# Side-chain swaps in a minibinder against a Streptomyces TetR family protein

Target sequence: MQDQRLRETHTGRVDDPREKLLAIFTAVIEETGLPTFRGCPMLNTHTEFPDPQHPANRVAVTHEQRVRQWMRDLAADARAADPEQLADDLLLVLNGVYVTATVLGPQGPAQRAGELARRLIRTACDEPGRP

Starting binder, 69 residues: MTEKERLARELFRLLYGPEKAESVPDPMKVELVERAMRLMAAFGDLPYGDPSEADKRRARELYAEIRAA

Co-folded model of the target and the binder:
């Protein structure tokens, strides 16, 4: 019964921080293909409750801040040259998946997110510099 | 109110506290707790409302019931 949740926890079972980052994108892209998909619930909540003092708005903002921090931590574990830059780039791509899949459908540009994320990670982690 | 919504209300109250639970519509709670629990499972524990270890264990149990409903 809980095997579908194990797919969502795949990142926690992989030791390589690069693969953890990529697994987030795999999971989100799969989510966009579900018949119940209607975008990111946190971004939708923020849109519905734009007042920054409203408790629902604060739930959404706190959630996005936590995702950003997680990406920053994983980028650092992957030894990215600039972990904050990689994390912010990946967060932009991730949120773009939700918006693009909502507006243009899951079979549109959102499908490229995995390849783009992989390229951003490679650039941030594999560029020649220091050993 | 559906059983899934009832369970999601309980889980939401546990994760975010009663004030936010009163302010967020029940249908939205379902999607919000599902997202929060996926992140907790994938990346370790996230303190939403500063829950104890027992509260986190209860949250996982409630989430399992929500998925079964």
């Amino acid at each position: 019964m809980q095997d579908q949740r194990l797919r969502e926890t795949h990142t926690g079972r992989v030791d390589d921080p690069r693969e953890k980052l990529l697994a987030i994108f795999t999971a989100v892209i799969e989510e966009t293909g579900l018949p119940t998909f209607r975008g990111c619930p946190m971004l939708n909540t923020h849109t519905e409750f734009p007042d920054p003092q409203h408790p629902a708005n604060r739930v959404a903002v706190t959630h996005e801040q936590r995702v950003r921090q997680w990406m920053r931590d994983l980028a650092a574990d992957a030894r990215a040259a600039d972990p904050e830059q990689l994390a912010d780039d990946l967060l932009l791509v991730l949120n773009g998946v939700y918006v693009t899949a909502t507006v243009l459908g899951p079979q549109g540009p959102a499908q490229r997110a995995g390849e783009l994320a992989r390229r951003l990670i490679r650039t941030a982690c594999d560029e020649p510099g220091r050993p | 109110m559906t059983e899934k919504e009832r369970l999601a209300r309980e889980l939401f109250r546990l994760l975010y506290g009663p004030e936010k639970a009163e302010s967020v519509p029940d249908p939205m709670k379902v999607e919000l707790v599902e997202r929060a629990m996926r992140l907790m499972a994938a990346f370790g524990d996230l303190p939403y409302g500063d829950p104890s270890e027992a509260d986190k264990r209860r949250a996982r149990e409630l989430y399992a019931e929500i998925r079964a409903a």

The target is a TetR family transcriptional regulator C-terminal domain-containing protein from an unclassified Streptomyces, possibly just one domain of it. The site is mostly helical. It offers nonpolar side chains at Ile24, Pro41, Met42, Phe49, Pro55, Val59 and Trp70, alongside charged ones such as Glu31 and Arg66. The binder's third helix supplies most of the starting contacts.

Every structure here, and every gain, loss or tie, is a computational estimate rather than a measurement. Swaps are always in the binder, and each design is built on and compared with the working design, meaning the best so far.

## Design 1: Ser23Thr + Arg67Trp

If Ser23Thr + Arg67Trp goes ahead, the working design is predicted to remain by far the better binder. Ser23, in helix 2, rests against the target's Pro55, while Arg67, in helix 4, has no steady partner. The variant gives no reliable binding pose, and these sparse starting contacts don't explain why.

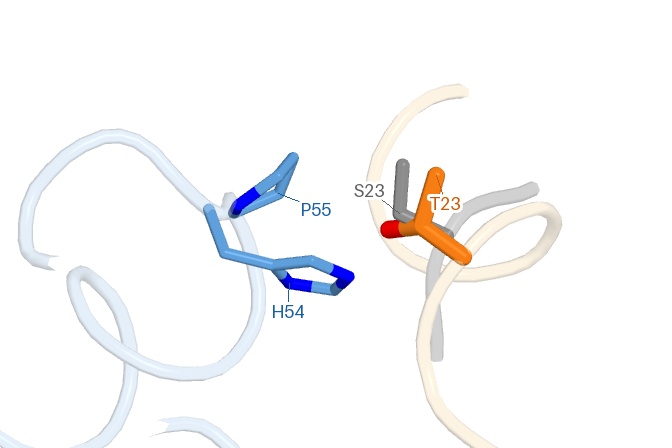
Ser23Thr beside the target's His54 and Pro55, with the old side chain gray, the new one orange and target residues blue. Dashes in these pictures mark polar contacts in a single prediction; the text counts only contacts that most of the models share.

## Design 2: Phe43Ile + Pro47Gln

Phe43Ile + Pro47Gln leaves the predicted hold on the target about as it was. In helix 3, Ile43 keeps phenylalanine's contacts with the target's Ile24 and Trp70, trading Leu74 for Lys20. The binder's Met40 also reaches that tryptophan, perhaps compensating for the smaller side chain. Loop residue 47 loses only a faint touch on the target's Arg66. Neither swap is kept.

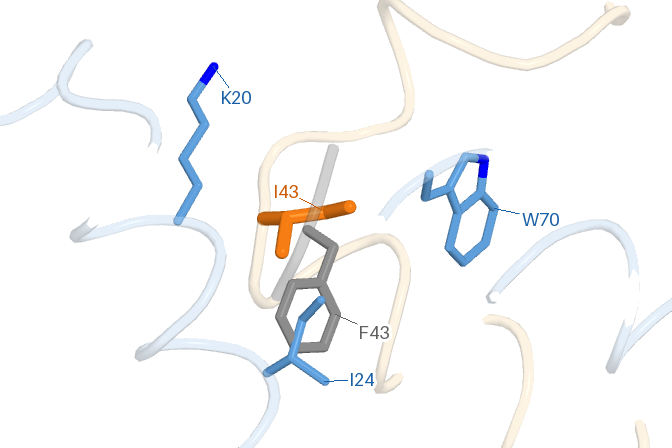
Phe43Ile near the target's Lys20, Ile24 and Trp70, with the old binder laid onto the new pose.

## Design 3: Glu31Pro + Leu46Asp + Ala64Glu

Glu31Pro + Leu46Asp + Ala64Glu seems to diminish predicted affinity sharply. The binder's Glu31 pairs with the target's Arg38, loop residue Leu46 lies against the target's Trp70, and Ala64 in helix 4 has no steady contact. No dependable pose emerges. Proline may disrupt helix 3, and aspartate is a poor substitute for leucine against an aromatic ring.

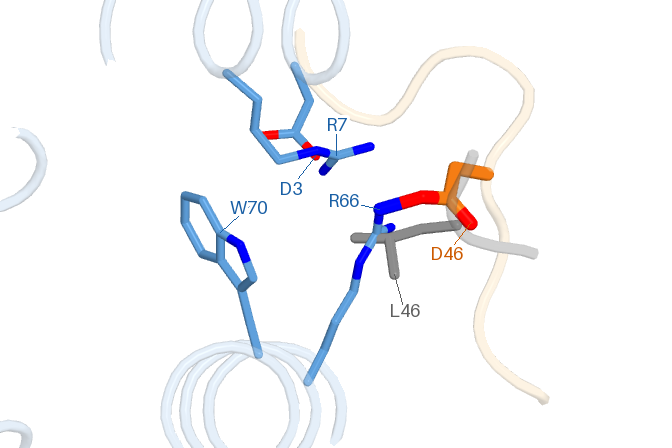
Leu46Asp with the target's Arg66 and Trp70.

## Design 4: Glu31Gly + Ala42Met

Once Glu31Gly + Ala42Met is made, the binder is expected to grip more tightly than the working design. Both positions are in helix 3. Gly31 gives up the salt bridge to the target's Arg38 and only grazes its Pro41. Met42 reaches the target's Ile24, where alanine made no steady contact. The added nonpolar packing may outweigh the lost charge pair, though the swaps aren't tested separately. This becomes the working design.

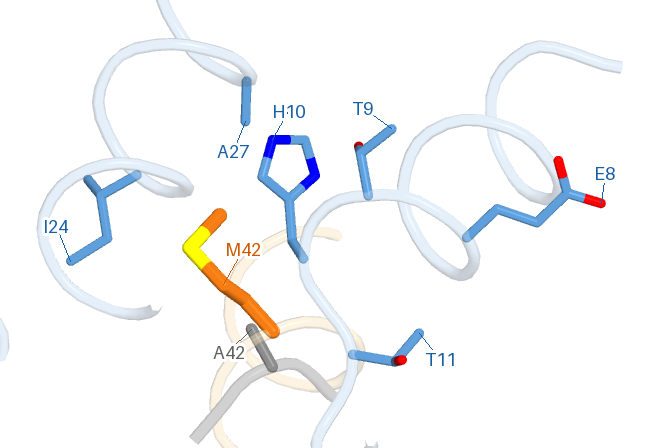
Ala42Met with the target's Ile24 and Ala27.

## Design 5: Arg35Pro + Leu46Val

Arg35Pro + Leu46Val makes the binder a much worse predicted partner for the target. From helix 3, Arg35 pairs with the target's Glu31, hydrogen-bonds to Tyr98 and lies against Pro41, Met42 and His63. The binder's Leu46 now only brushes the target. The variant finds no trustworthy pose, and proline is the likelier cause, since it removes arginine's polar group and strains a helix.

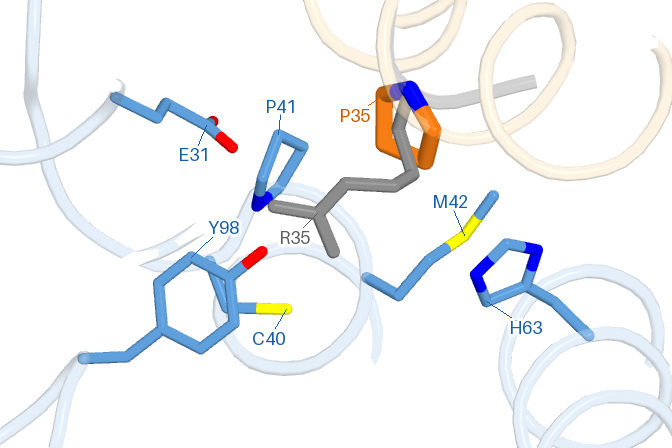
Arg35Pro among the target's Glu31, Pro41, Met42, His63 and Tyr98.

## Design 6: Leu32Gln + Ala41Leu + Tyr48Met

Computed binding after Leu32Gln + Ala41Leu + Tyr48Met is weaker. In helix 3, Gln32 still meets the target's Pro41 and Met42, but brings a polar amide to nonpolar partners, and Leu41 adds only a glancing contact. Loop residue 48 moves from the target's Thr62 to His63, Arg66, Val67 and Trp70.

The pose shifts too: the binder's Tyr16 leaves the target's Val59, and the binder's Lys20 approaches the like-charged target Arg66. These costs may outweigh methionine's new packing.

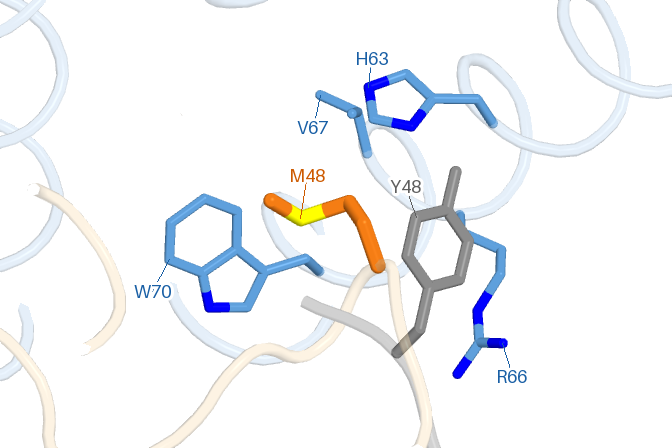
Tyr48Met near the target's His63, Arg66, Val67 and Trp70, with the old binder laid onto the new pose.

## Design 7: Asp45Leu + Tyr48Ala

If Asp45Leu + Tyr48Ala goes ahead, the working design is predicted to be outperformed. Both swaps are in the loop after helix 3. Leu45 trades a salt bridge with the target's Arg66 for packing against that arginine and Trp70, whose carbon-rich surfaces suit leucine. Ala48 still meets the target's Thr62 without a ring.

The binder resettles, bringing its Arg38 to the target's Glu30 and its Leu39 from the target's Val67 to Ile24. The gain may owe something to this new fit, and both swaps carry forward.

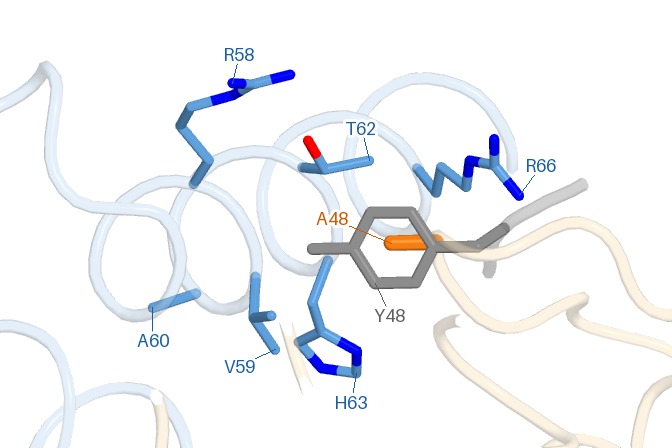
Tyr48Ala beside the target's Thr62, His63 and Arg66.

## Design 8: Leu32Val + Arg38His + Pro47Trp

Leu32Val + Arg38His + Pro47Trp leaves the modelled hold far looser, with no convincing pose. In the working design, Leu32 covers the target's Pro41 and Met42, while Arg38, further along helix 3, bonds to the target's Ala27 backbone and Glu30. Pro47's backbone hydrogen-bonds to the target's Arg66. Valine is shorter, histidine is shorter and mostly neutral, and tryptophan could reshape the loop, so any of them may contribute.

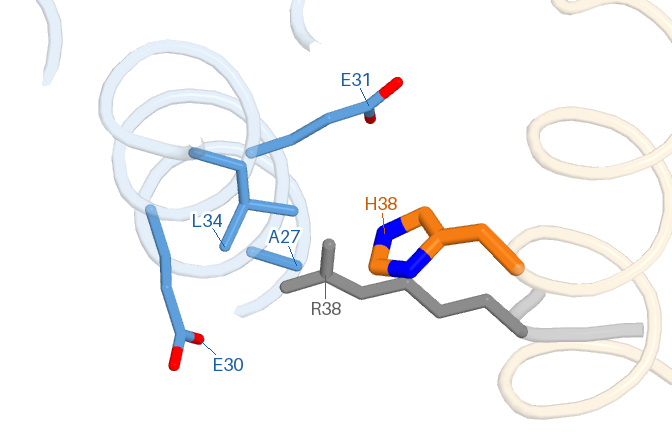
Arg38His near the target's Ala27, Glu30 and Glu31, with the variant laid onto the earlier pose.

## Design 9: Leu39Phe + Pro47Gln

Leu39Phe + Pro47Gln seems to lower predicted affinity. Phe39, in helix 3, keeps the target's Ile24 and adds His63 and Val67. However, the target's Arg66 loses both its hydrogen bond to the binder's residue 47 and its salt bridge to the binder's Asp50. The larger ring may displace the loop, or the loop may miss proline's rigidity in this pose.

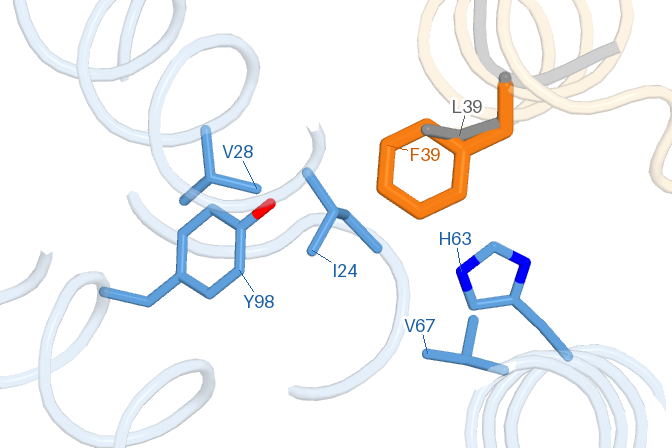
Leu39Phe with the target's Ile24, His63 and Val67.

## Design 10: Ser23Asn + Phe43Trp

Once Ser23Asn + Phe43Trp is made, the binder is predicted to grip more loosely. Asn23 meets the target's Pro55 just as serine does. Trp43 keeps the target's Ala23, Ile24 and Trp70, but trades Ala27 for Lys20. Elsewhere, the binder's Leu39, Ala48 and Asp50 lose contacts, suggesting that the bigger ring unsettles its neighbours.

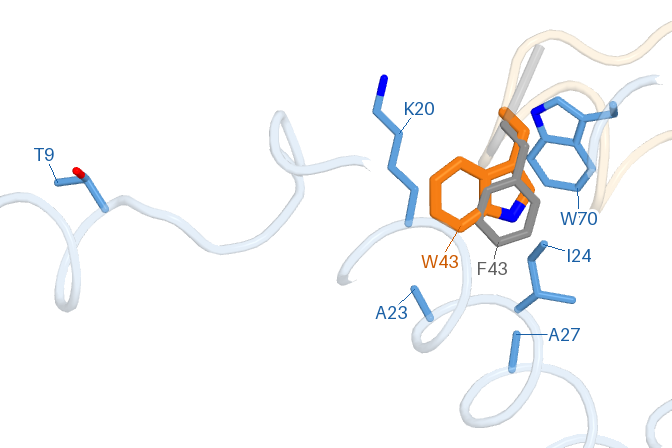
Phe43Trp among the target's Lys20, Ala23, Ile24, Ala27 and Trp70.

## Design 11: Glu19Ala + Arg38Ile + Met42Phe

Glu19Ala + Arg38Ile + Met42Phe makes the binder, by prediction, bind much worse, and its placement becomes uncertain. Beforehand, Glu19 in helix 2 touches the target's Pro55, and both Arg38 and Met42 rest on the target's Ala27. Isoleucine can't reproduce arginine's hydrogen bond or salt bridge, and a rigid phenylalanine may fit less easily than methionine.

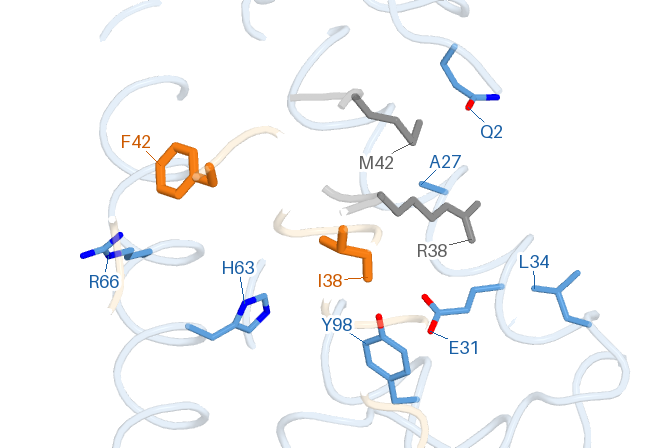
Arg38Ile and Met42Phe near the target's Ala27 and Glu31, with the variant laid onto the earlier pose.

## Design 12: Glu19Gln + Met28Tyr + Leu45Ile

Predicted binding after Glu19Gln + Met28Tyr + Leu45Ile is stronger. Gln19 lets go of the target's Pro55. Tyr28, early in helix 3, inherits methionine's contacts with the target's Thr45, Glu48 and Phe49, and Ile45 stays against the target's Arg66 and Trp70.

The binder's Val24, Leu32 and Arg35 gain packing, while its Pro47 and Ala48 lose contacts. Tyrosine's broad ring may suit the target's Phe49, but no swap can take sole credit. All three enter the working design.

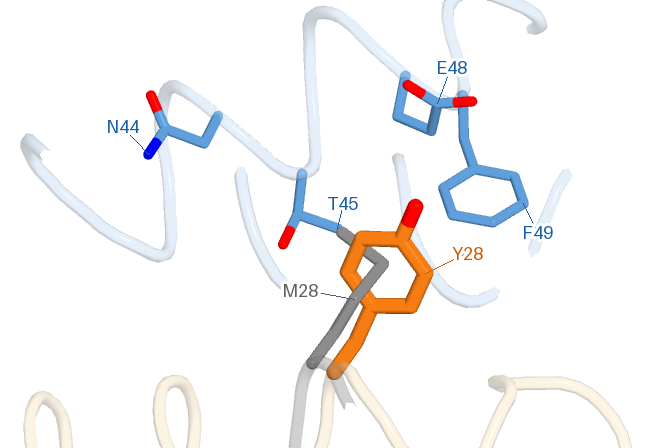
Met28Tyr against the target's Thr45, Glu48 and Phe49.

## Design 13: Pro25Val + Arg38His

If Pro25Val + Arg38His goes ahead, the working design is expected to stay far ahead. Pro25, in the loop before helix 3, sits against the target's Phe49. Arg38 now pairs with the target's Glu31 and still bonds to the Ala27 backbone. The variant has no reliable pose. Histidine again may lack the necessary reach and charge, though losing proline could also loosen the loop.

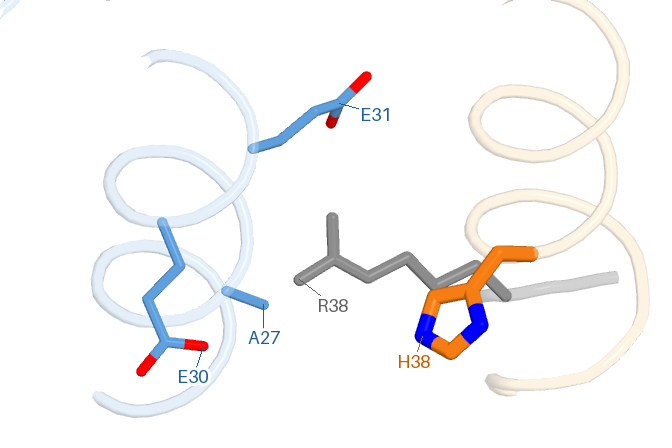
Arg38His beside the target's Ala27, Glu30 and Glu31, with the variant laid onto the earlier pose.

## Design 14: Val24Tyr + Arg35Thr + Leu39Asn

Val24Tyr + Arg35Thr + Leu39Asn leaves the computed hold much looser. Loop residue Tyr24 gives up the target's Pro55 but reaches Val59 and hydrogen-bonds to Thr45. Asn39 hydrogen-bonds to the target's His63, abandoning leucine's packing there and on Ile24. Thr35 merely skims the target, losing arginine's salt bridge to Glu31 and hydrogen bonds to His63 and Tyr98. The new polar contacts apparently can't replace what the longer side chains supply.

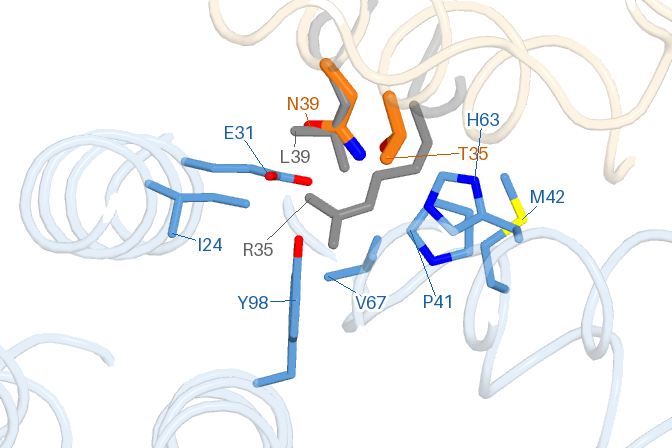
Arg35Thr and Leu39Asn with the target's Ile24, Glu31, His63 and Tyr98.

## Design 15: Tyr16Thr + Phe43Leu

Tyr16Thr + Phe43Leu seems to cut predicted affinity steeply, leaving no credible pose. Tyr16, in helix 1, normally leans on the target's Val59, and Phe43 spans the target's Ala23, Ile24, Ala27 and Trp70. Both swaps remove aromatic surface. Since isoleucine at 43 is tolerated in design 2, albeit in an earlier background, losing that ring may not be the whole explanation.

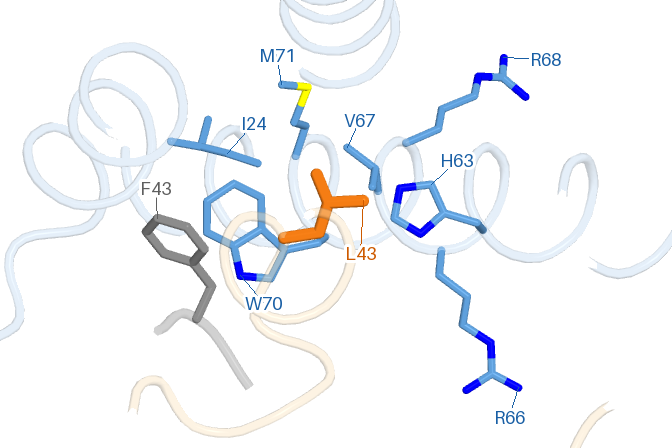
Phe43Leu near the target's Ile24 and Trp70, with the variant laid onto the earlier pose.

## Design 16: Phe12Leu + Leu32Ala

Once Phe12Leu + Leu32Ala is made, the binder is expected to grip far more loosely, and it has no well-defined pose. Phe12, in helix 1, only grazes the target's Val59, whereas Leu32 covers the target's Pro41, Met42 and Thr45. Alanine probably leaves a gap there, although Phe12 could matter to the binder's own fold.

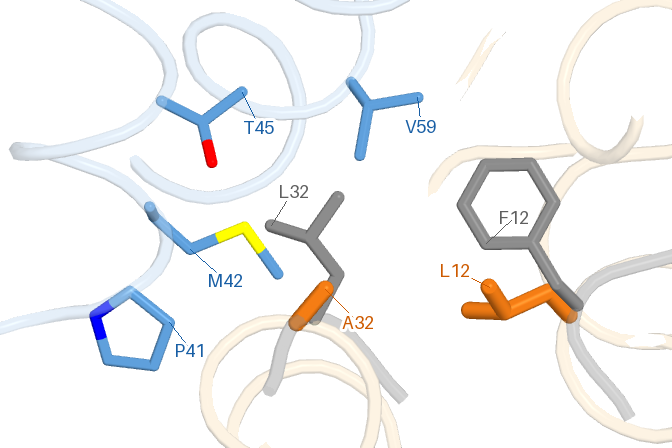
Leu32Ala and Phe12Leu with the target's Pro41, Met42, Thr45 and Val59, the variant laid onto the earlier pose.

## Design 17: Gly31Asn + Arg35Leu + Phe43Val

Gly31Asn + Arg35Leu + Phe43Val makes predicted binding much poorer, with no dependable pose. All three positions are in helix 3. Asparagine adds bulk where glycine just brushes the target's Pro41. Leucine could offer some of Arg35's packing but none of its side-chain polar bonds, and valine is probably too short to span the target's Ile24 and Trp70.

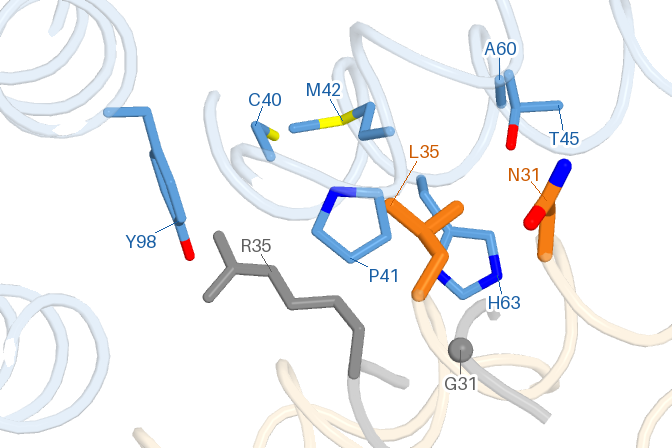
Arg35Leu and Gly31Asn near the target's Pro41, Met42, His63 and Tyr98.

## Design 18: Lys20Glu + Met42Tyr

Modelled binding after Lys20Glu + Met42Tyr is weaker. In helix 2, Glu20 keeps lysine's contacts with the target's Pro55 and Val59 despite the reversed charge. Tyr42 leaves the target's Ala27 for its N-terminal stretch, touching Leu6 and Arg7 and hydrogen-bonding to the Asp3 backbone. A chain end may be a less dependable partner than a helix, but the contacts don't clearly explain the loss.

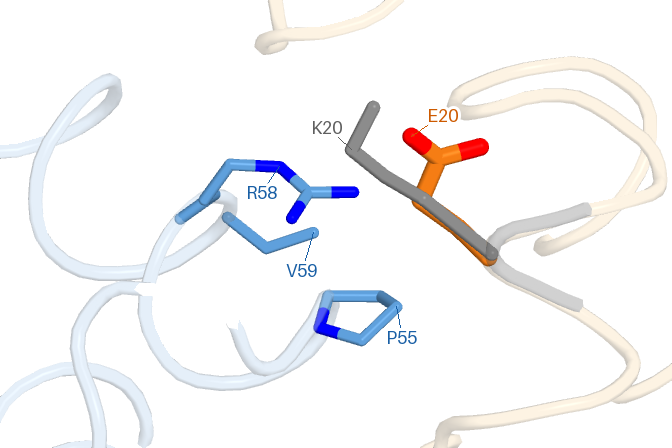
Lys20Glu beside the target's Pro55, Arg58 and Val59.

## Design 19: Tyr16Phe + Arg38Val

If Tyr16Phe + Arg38Val goes ahead, the working design is predicted to be much the better binder. The variant gives no trustworthy pose. Phenylalanine retains the ring that Tyr16 places against the target's Val59, while valine forfeits Arg38's bonds to the target's Ala27 and Glu31. That makes position 38 the stronger suspect, though a role for tyrosine's hydroxyl isn't excluded.

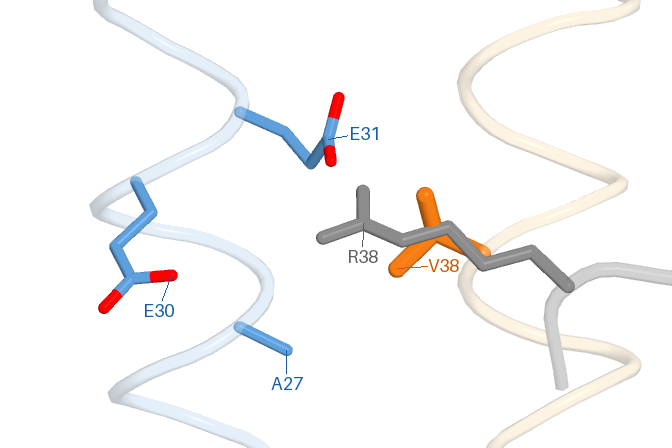
Arg38Val with the target's Ala27, Glu30 and Glu31.

## The resulting binder

Design 12 is the best overall: MTEKERLARELFRLLYGPQKAESVPDPYKVGLVERAMRLMAMFGILPAGDPSEADKRRARELYAEIRAA

Relative to the start, it carries Glu19Gln + Met28Tyr + Glu31Gly + Ala42Met + Asp45Ile + Tyr48Ala. It is predicted to bind far better, and its interface is modelled with confidence.

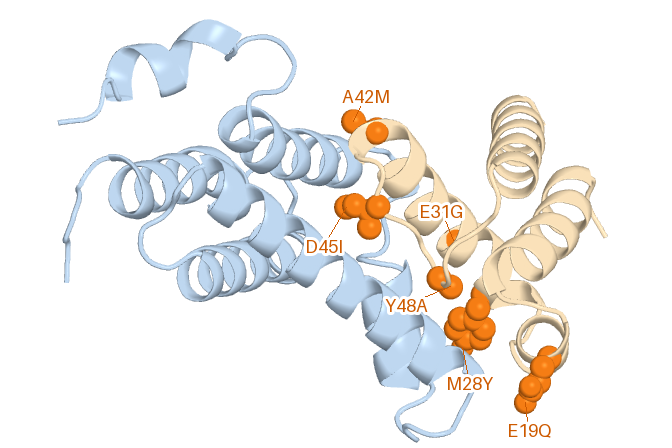
The whole final complex, with the target pale blue, the binder pale orange and side chains that differ from the start as orange spheres.

## What this target wants

The predictions favor arginines at binder positions 35 and 38. Both pair with the target's Glu31, with Arg35 also hydrogen-bonding to His63 and Tyr98, and Arg38 to the Ala27 backbone. Every design replacing either fares far worse, though always alongside other swaps.

Around them, the predictions favor nonpolar packing of the appropriate size. The binder's Leu32 covers the target's Pro41 and Met42, while its Leu39, Met42 and Phe43 meet the patch formed by the target's Ile24, Ala27 and Trp70. At one end, the binder's Pro25 and Tyr28 meet the target's Phe49, and its Tyr16 rests on Val59. At the other, leucine or isoleucine at binder position 45 suits the target's Arg66 and Trp70. Small residues serve at binder positions 31 and 48.

The predictions argue against prolines within helix 3, a smaller or polar residue at 32, and bulkier rings at 39, 42 or 43. They also caution against treating every contact as valuable: the starting salt bridges from binder positions 31 and 45 disappear in improved designs, while several designs gain contacts and still lose ground.